# Mutating a minibinder against a DUF4426 protein

The target is a DUF4426 domain-containing protein from Gammaproteobacteria.

Target sequence: MRKSLFILLALLSFVSASQAEDTEVLNIDRSVTNTIILSFPNDNNVKPKAGDFEIVNYVLMSNDIGERWGVITLTNLSSGNRELDQDHLMALFADGSRNKPLEYKLNFKGKETQSITVSFGVFKFPILSIYTSN

Starting minibinder: SLVIKKYKASVEVYVDENGDVDKDIEFDKNQTISKKNEKKVRAIIEDFLSSLRNKKGENLEYSFKIEVEVEVEQ

Predicted starting complex, target first:
Amino acid sequence: MRKSLFILLALLSFVSASQAEDTEVLNIDRSVTNTIILSFPNDNNVKPKAGDFEIVNYVLMSNDIGERWGVITLTNLSSGNRELDQDHLMALFADGSRNKPLEYKLNFKGKETQSITVSFGVFKFPILSIYTSN
Amino acid sequence: SLVIKKYKASVEVYVDENGDVDKDIEFDKNQTISKKNEKKVRAIIEDFLSSLRNKKGENLEYSFKIEVEVEVEQ
């Protein structure tokens, strides 16, 4: 009798470990490469600040509370130092809106490729694409 | 030698209040596409739009239309 009760208590411990859910944990939604190009037919094409940066690829991340994040790989195409800031980037959202990421600054040496992680804040609609302007 | 072809399509996307996604893909009439390449293009578009995560608890129902250009290697 006592041994069976001990086994039952051990099984209950395993059940309790499975009930944790974290709605703030970021999940990978998509990894985006250059094989698909999007446009909206009725778009007022809002361009970010022109710069010498090229997006190589990016990964979109979000969670259940609506945080929108991107891990973006960029190359400074110029031969000189350039500072990337939030004004150089734009996200297109599923409702057709376009928004910059939150404040961000990073120096790129000439021809340097770096990956950055930026937040676009909390939005009820997902990001469709991220882009720059030259 | 490898050949890369580009195909244009219009995609109407519907997202119901549960976050379930339905897609209607219409290829540009002014192009010729084989059934094999059509399957490839559809798969690329469906994968690209596979995880449209809405904010939980919003009960959003929405739709949008986009134009896409998709590259296929032959």
């Amino acid at each position: 009798m006592r041994k069976s009760l001990f086994i039952l208590l051990a099984l209950l411990s395993f059940v309790s470990a499975s009930q944790a859910e974290d709605t703030e944990v970021l999940n990978i939604d998509r990894s985006v490469t250059n094989t698909i190009i999007l446009s909206f037919p009725n778009d007022n094409n809002v361009k970010p600040k022109a710069g010498d940066f090229e997006i190589v690829n990016y990964v979109l991340m979000s969670n259940d509370i609506g945080e929108r994040w991107g891990v973006i790989t960029l190359t400074n195409l110029s031969s000189g130092n350039r500072e990337l800031d939030q004004d150089h980037l734009m996200a297109l959202f599923a409702d057709g809106s376009r928004n910059k990421p939150l404040e961000y600054k990073l120096n790129f040496k000439g021809k340097e490729t770096q990956s950055i992680t930026v937040s676009f804040g909390v939005f009820k609609f997902p990001i469709l694409s991220i882009y720059t302007s030259n | 030698s490898l050949v890369i072809k580009k195909y244009k399509a219009s995609v109407e996307v519907y997202v119901d209040e549960n976050g379930d996604v339905d897609k209607d893909i219409e290829f540009d009439k002014n192009q010729t596409i084989s059934k094999k390449n059509e399957k490839k293009v559809r798969a690329i578009i469906e994968d690209f739009l596979s995880s449209l995560r809405n904010k939980k608890g919003e009960n959003l129902e929405y739709s949008f239309k986009i134009e896409v250009e998709v590259e296929v290697e032959q």

Every structure and binding effect here is a model's plausible guess, and none has been measured.

1. What does E69D do to the starting design, our first reference? E69, in the binder's third strand, forms a backbone hydrogen bond with target I37. The mutation is predicted to be harmless but no improvement, so the reference stays. Aspartate keeps both the bond and the charge, and a backbone pairing probably depends little on side-chain length.

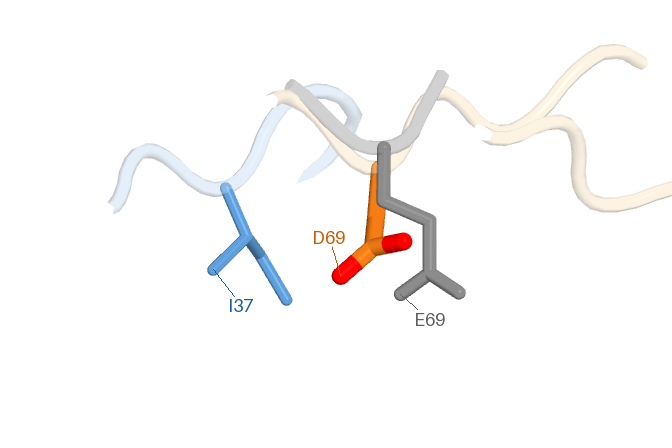
E69D beside target I37, with the old side chain gray, the new one orange and target residues blue. Throughout, dashed lines are the polar contacts of just the one model drawn; the text follows the consensus of the predictions, so the two can differ.

2. How does L52K fare? The binder's loop residue L52 rests against target P126. By the model, this candidate is less likely to bind. Lysine finds no stable partner, and binder S51 and R53 lose polar bonds to the target. Leucine's nonpolar contact may help hold the surrounding loop in place.

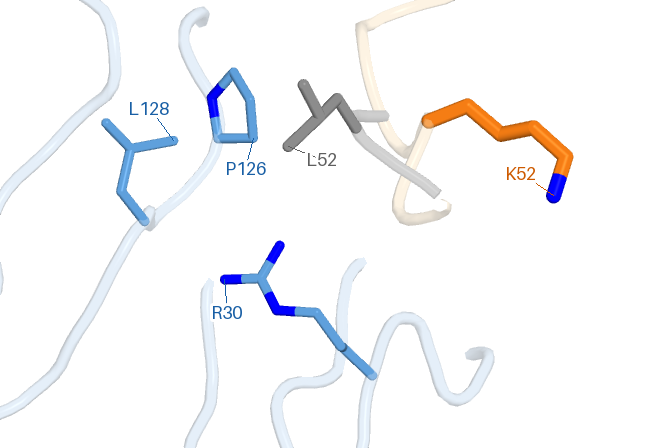
L52K with target R30, P126 and L128.

3. What about S51Y+N54E? S51, in the binder's first helix, hydrogen-bonds to the backbone of target D29, while loop residue N54 only grazes target R68, K124 and P126. The pair is predicted to be harmful. The binder sits differently, with tyrosine against target D29 and R30, the hydrogen bond gone and glutamate making no lasting contact. Either mutation could be responsible.

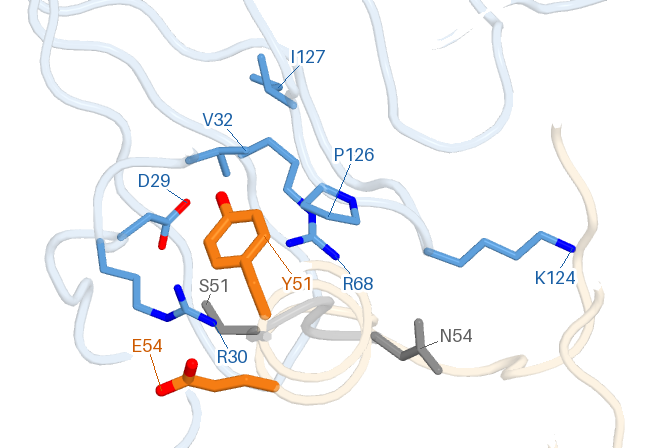
S51Y+N54E with target D29, R30, R68, K124 and P126.

4. What happens with L52F? An aromatic ring replaces the leucine beside target P126. The model makes binding less likely. Phenylalanine reaches target R30, P126 and L128, but hydrogen bonds from binder F48 to target R30 and from binder R53 to target S62 disappear. The ring seems to gain its contacts by displacing its neighbors.

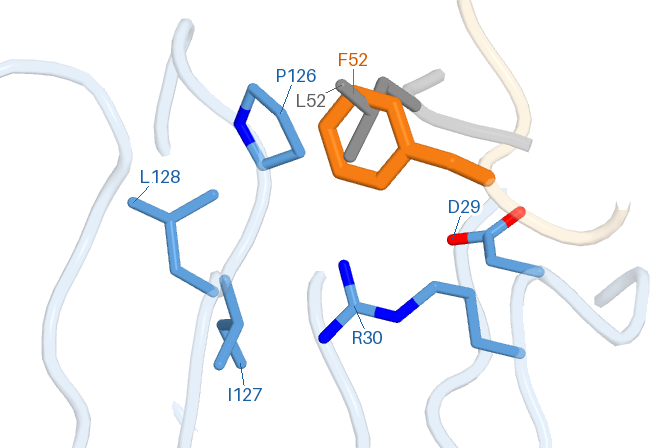
L52F among target D29, R30, P126, I127 and L128.

5. How does Y62A+E71W compare? In the binder's third strand, Y62 leans on target F125, and E71 pairs with the backbone of target T35. This candidate is predicted to be far less likely to bind. The model cannot place it reliably, so there are no new contacts to interpret. Losing an aromatic contact is a plausible cause, but the added tryptophan could matter too.

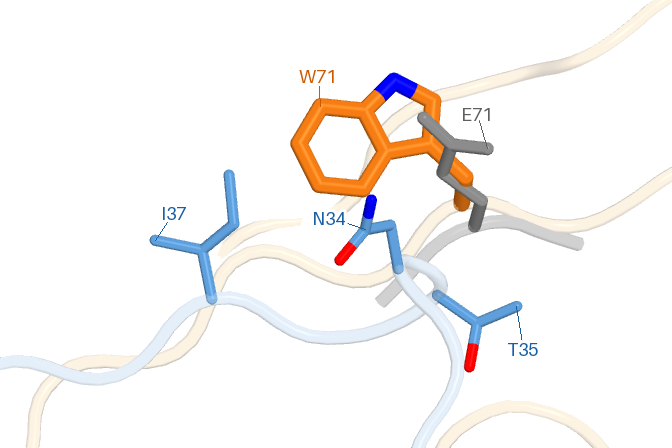
E71W with target N34, T35 and I37.

6. What does F48M change? The binder's helix residue F48 touches target V32, I36 and L38 and makes a backbone hydrogen bond to target R30. The mutation is predicted to be helpful, and this candidate becomes the reference. Methionine keeps the bond and the contacts with target I36 and L38, while trading V32 for packing against R30. A flexible nonpolar chain may follow this surface better than a rigid ring.

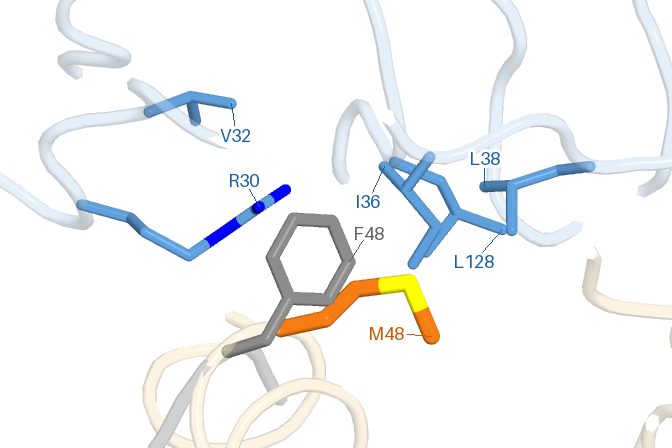
F48M among target R30, V32, I36, L38 and L128.

7. What follows from R53E? In the binder's loop, R53 forms salt bridges with target D29 and D64 and also contacts target S62, N63 and R68. Reversing its charge is predicted to be very harmful. Glutamate holds no steady contact, and binder S51 and K55 lose interactions as well. The target's aspartates probably repel it.

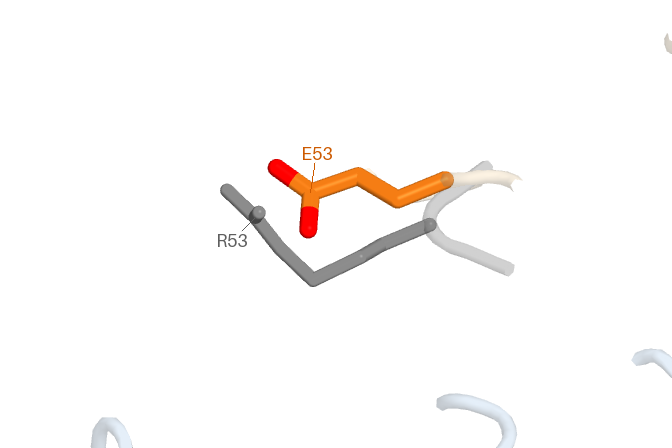
R53E, with the old binder laid onto the new pose and no target residue near enough to draw.

8. And K55Y? The binder's loop residue K55 lies against target I65, G66 and K124, bonding backbone to backbone with the last. The candidate is more likely to bind, by the model, so K55Y joins F48M in the reference. Tyrosine retains target I65, K124 and the backbone bond, and binder Y62 gains target P126, though binder M48 loses its hydrogen bond. The ring may cover this patch well while removing a positive charge beside the target's lysine.

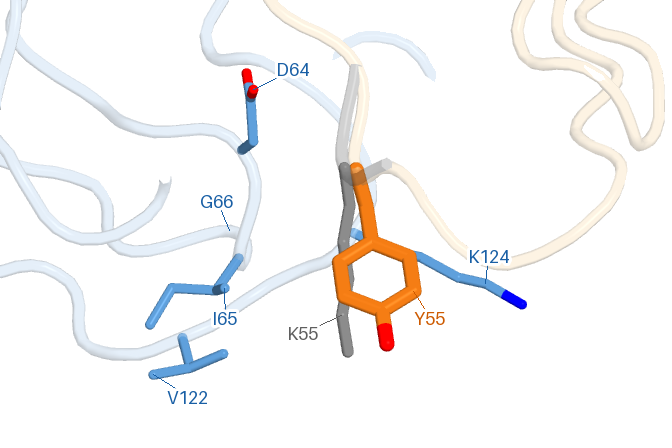
K55Y with target D64, I65, G66, V122 and K124.

9. What is the effect of I66M? I66, in the binder's third strand, sits against target L38 and F40. The prediction is that this mutation is harmful. Methionine keeps only F40, and binder R53 loses its salt bridge to target D29, although binder E71 regains its pairing with target T35. Branched isoleucine probably suits the strand and this nonpolar patch better.

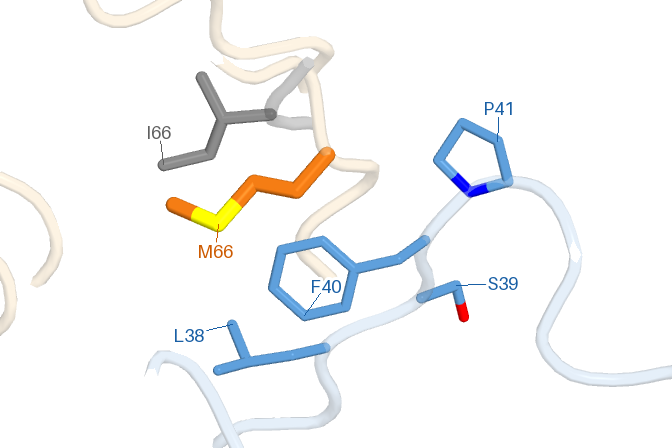
I66M beside target L38, S39, F40 and P41.

10. Where does L52W+Y55D lead? In the binder's loop, L52 touches target P126, and Y55 touches target I65 and K124. The model rates binding far less likely. Tryptophan spreads over target A94, F125 and P126, while binder Y62 loses A94 and P126. Aspartate still touches target K124, but without the backbone bond. Crowding and a loosened loop are both possible, and this pair cannot separate them.

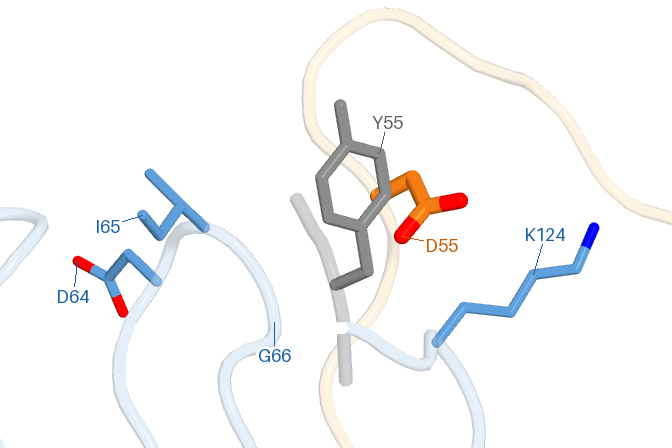
Y55D with target D64, I65, G66 and K124.

11. How does S51R+K65V turn out? Binder S51 now touches and hydrogen-bonds to target R30, and K65, in the third strand, meets target P41. Together the mutations are predicted to be helpful, and both enter the reference. The new side chains keep the same partners, minus the hydrogen bond, so contacts do not explain the gain. Valine's preference for strands may contribute, but neither mutation can be credited alone.

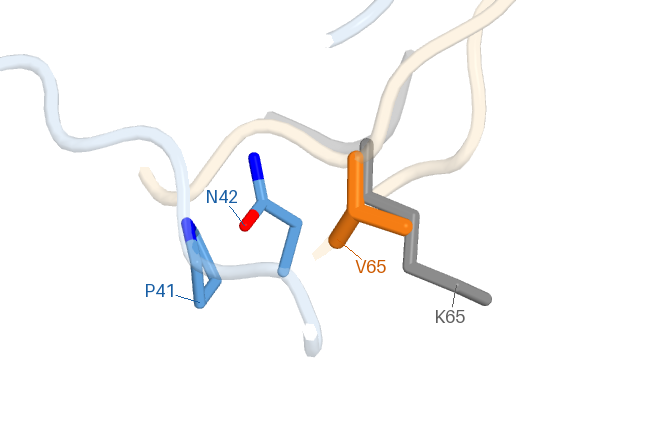
K65V beside target P41 and N42.

12. What does L52W do by itself? In the current reference, binder L52 contacts target P126 and L128. The mutation is predicted to be very harmful. Tryptophan again lies across target A94, F125 and P126, while binder Y55 loses its backbone bond and binder M48 and F64 lose nonpolar contacts. Its bulk appears enough to disturb the interface without Y55D.

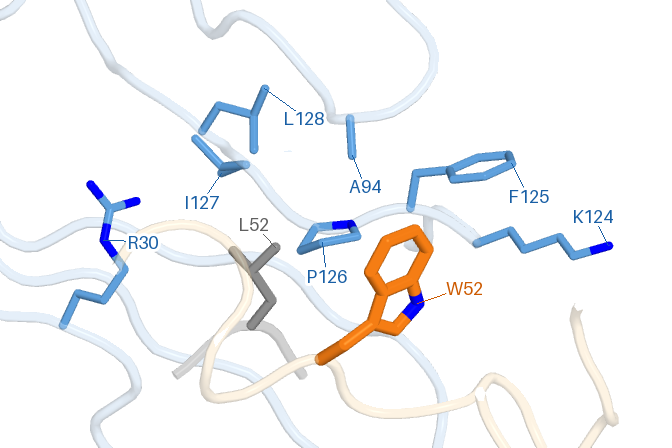
L52W among target R30, A94, F125, P126 and L128.

13. What comes of V68D? V68, in the binder's third strand, rests on target L38. Binding becomes far less likely, according to the model. Aspartate only brushes target I36 and I37, and binder Y55 and K56 lose their backbone bonds to the target. A charge is probably costly on this nonpolar surface, with effects that reach the loop.

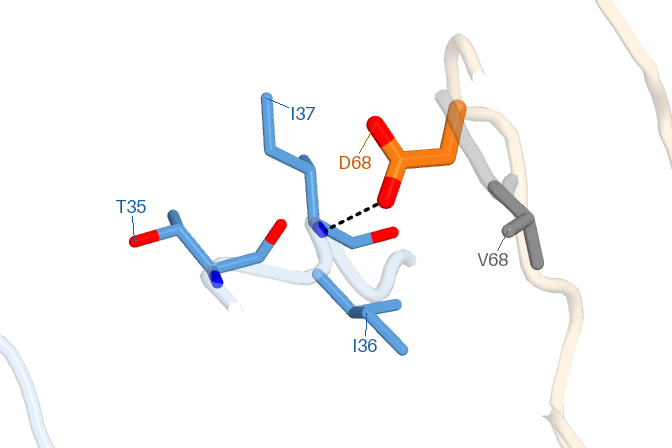
V68D near target T35, I36 and I37, with the old binder laid onto the new pose.

14. What about R53N+F64Y? Binder R53 bridges target D29 and D64, while strand residue F64 nestles against target F40, A94 and L128. The model predicts a very harmful combination. Asparagine hydrogen-bonds to target S62 and keeps the backbone bond to target R68, but the salt bridges vanish. Tyrosine loses target A94. The missing positive charge would fit the R53E result, though the added hydroxyl may also cost something.

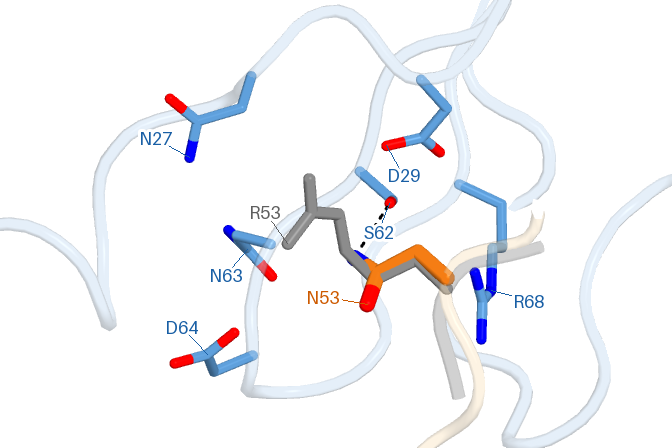
R53N with target N27, D29, S62, N63, D64 and R68.

15. How does E61M fare? E61, in the binder's third strand, makes only glancing contact with target F125. This candidate is about as likely to bind, by the model, and the reference is unchanged. Methionine is just as peripheral, which probably explains why removing the charge matters so little.

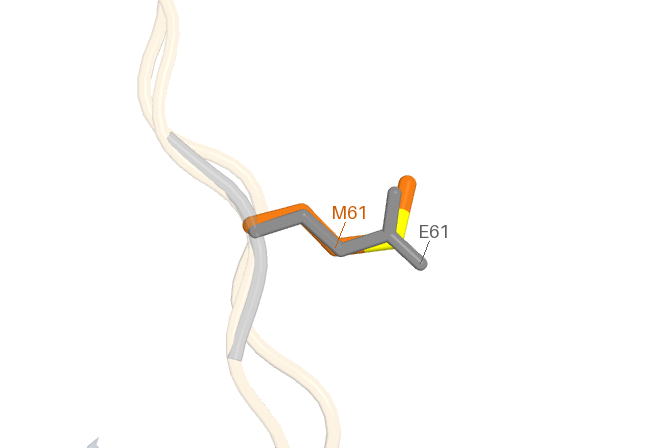
E61M, with no target residue close enough to be drawn.

16. What happens with E67Y? The binder's strand residue E67 pairs with the backbone of target S39, makes a further hydrogen bond to that serine and touches target P41. The mutation is predicted to be harmful. Tyrosine preserves the backbone pairing and the proline contact, but the extra bond goes and the binder's helix contacts shift. Glutamate's carboxylate seems the better partner for the serine.

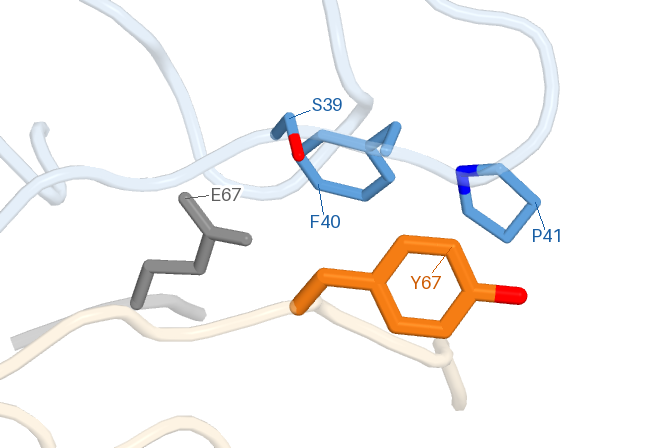
E67Y near target S39, F40 and P41, with the old binder laid onto the new pose.

17. What does L52V do? It shortens the binder side chain that meets target P126 and L128 while keeping it nonpolar. By the model, the candidate is far less likely to bind. Valine makes no consistent contact, and binder R51 and R53 lose some of theirs. It is probably too short to reach the surface that leucine covers.

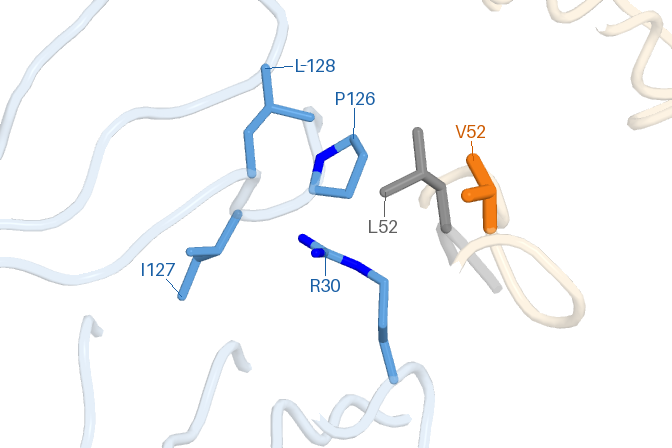
L52V with target R30, P126, I127 and L128.

The best design overall is candidate 11, which carries F48M+S51R+K55Y+K65V. Its interface is confidently modelled, and it is predicted to be far more likely to bind than the start.

Final sequence: SLVIKKYKASVEVYVDENGDVDKDIEFDKNQTISKKNEKKVRAIIEDMLSRLRNYKGENLEYSFVIEVEVEVEQ

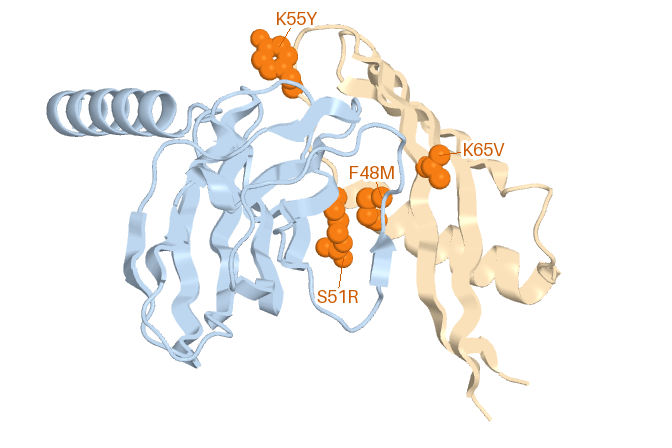
The final complex, with the target pale blue, the binder pale orange and the side chains changed by F48M+S51R+K55Y+K65V as orange spheres.

The predictions favor a binder whose third strand pairs with the backbone of target I37 and S39 and lays nonpolar side chains alongside. Binder F64, I66 and V68 together cover target L38 and F40, with isoleucine preferred to methionine at 66 and valine much preferred to aspartate at 68. Binder Y62 adds an aromatic ring against target F125, and glutamate at 67 supplies a hydrogen bond to target S39.

In the binder's loop, the model favors arginine at 53 to meet target D29 and D64, and tyrosine over lysine at 55 beside target I65 and K124. Position 52 appears to need leucine's size and shape, since charged, smaller and aromatic replacements all fare worse. In the helix, flexible methionine is preferred to phenylalanine at 48. Binder R51 and V65 are supported only as a pair, while positions 61 and 69 tolerate the mutations tried.

The predictions argue against removing the positive charge at 53, placing a charge on the strand's nonpolar face, and adding bulk at 52, where a side chain can touch more of the target while costing its neighbors their contacts.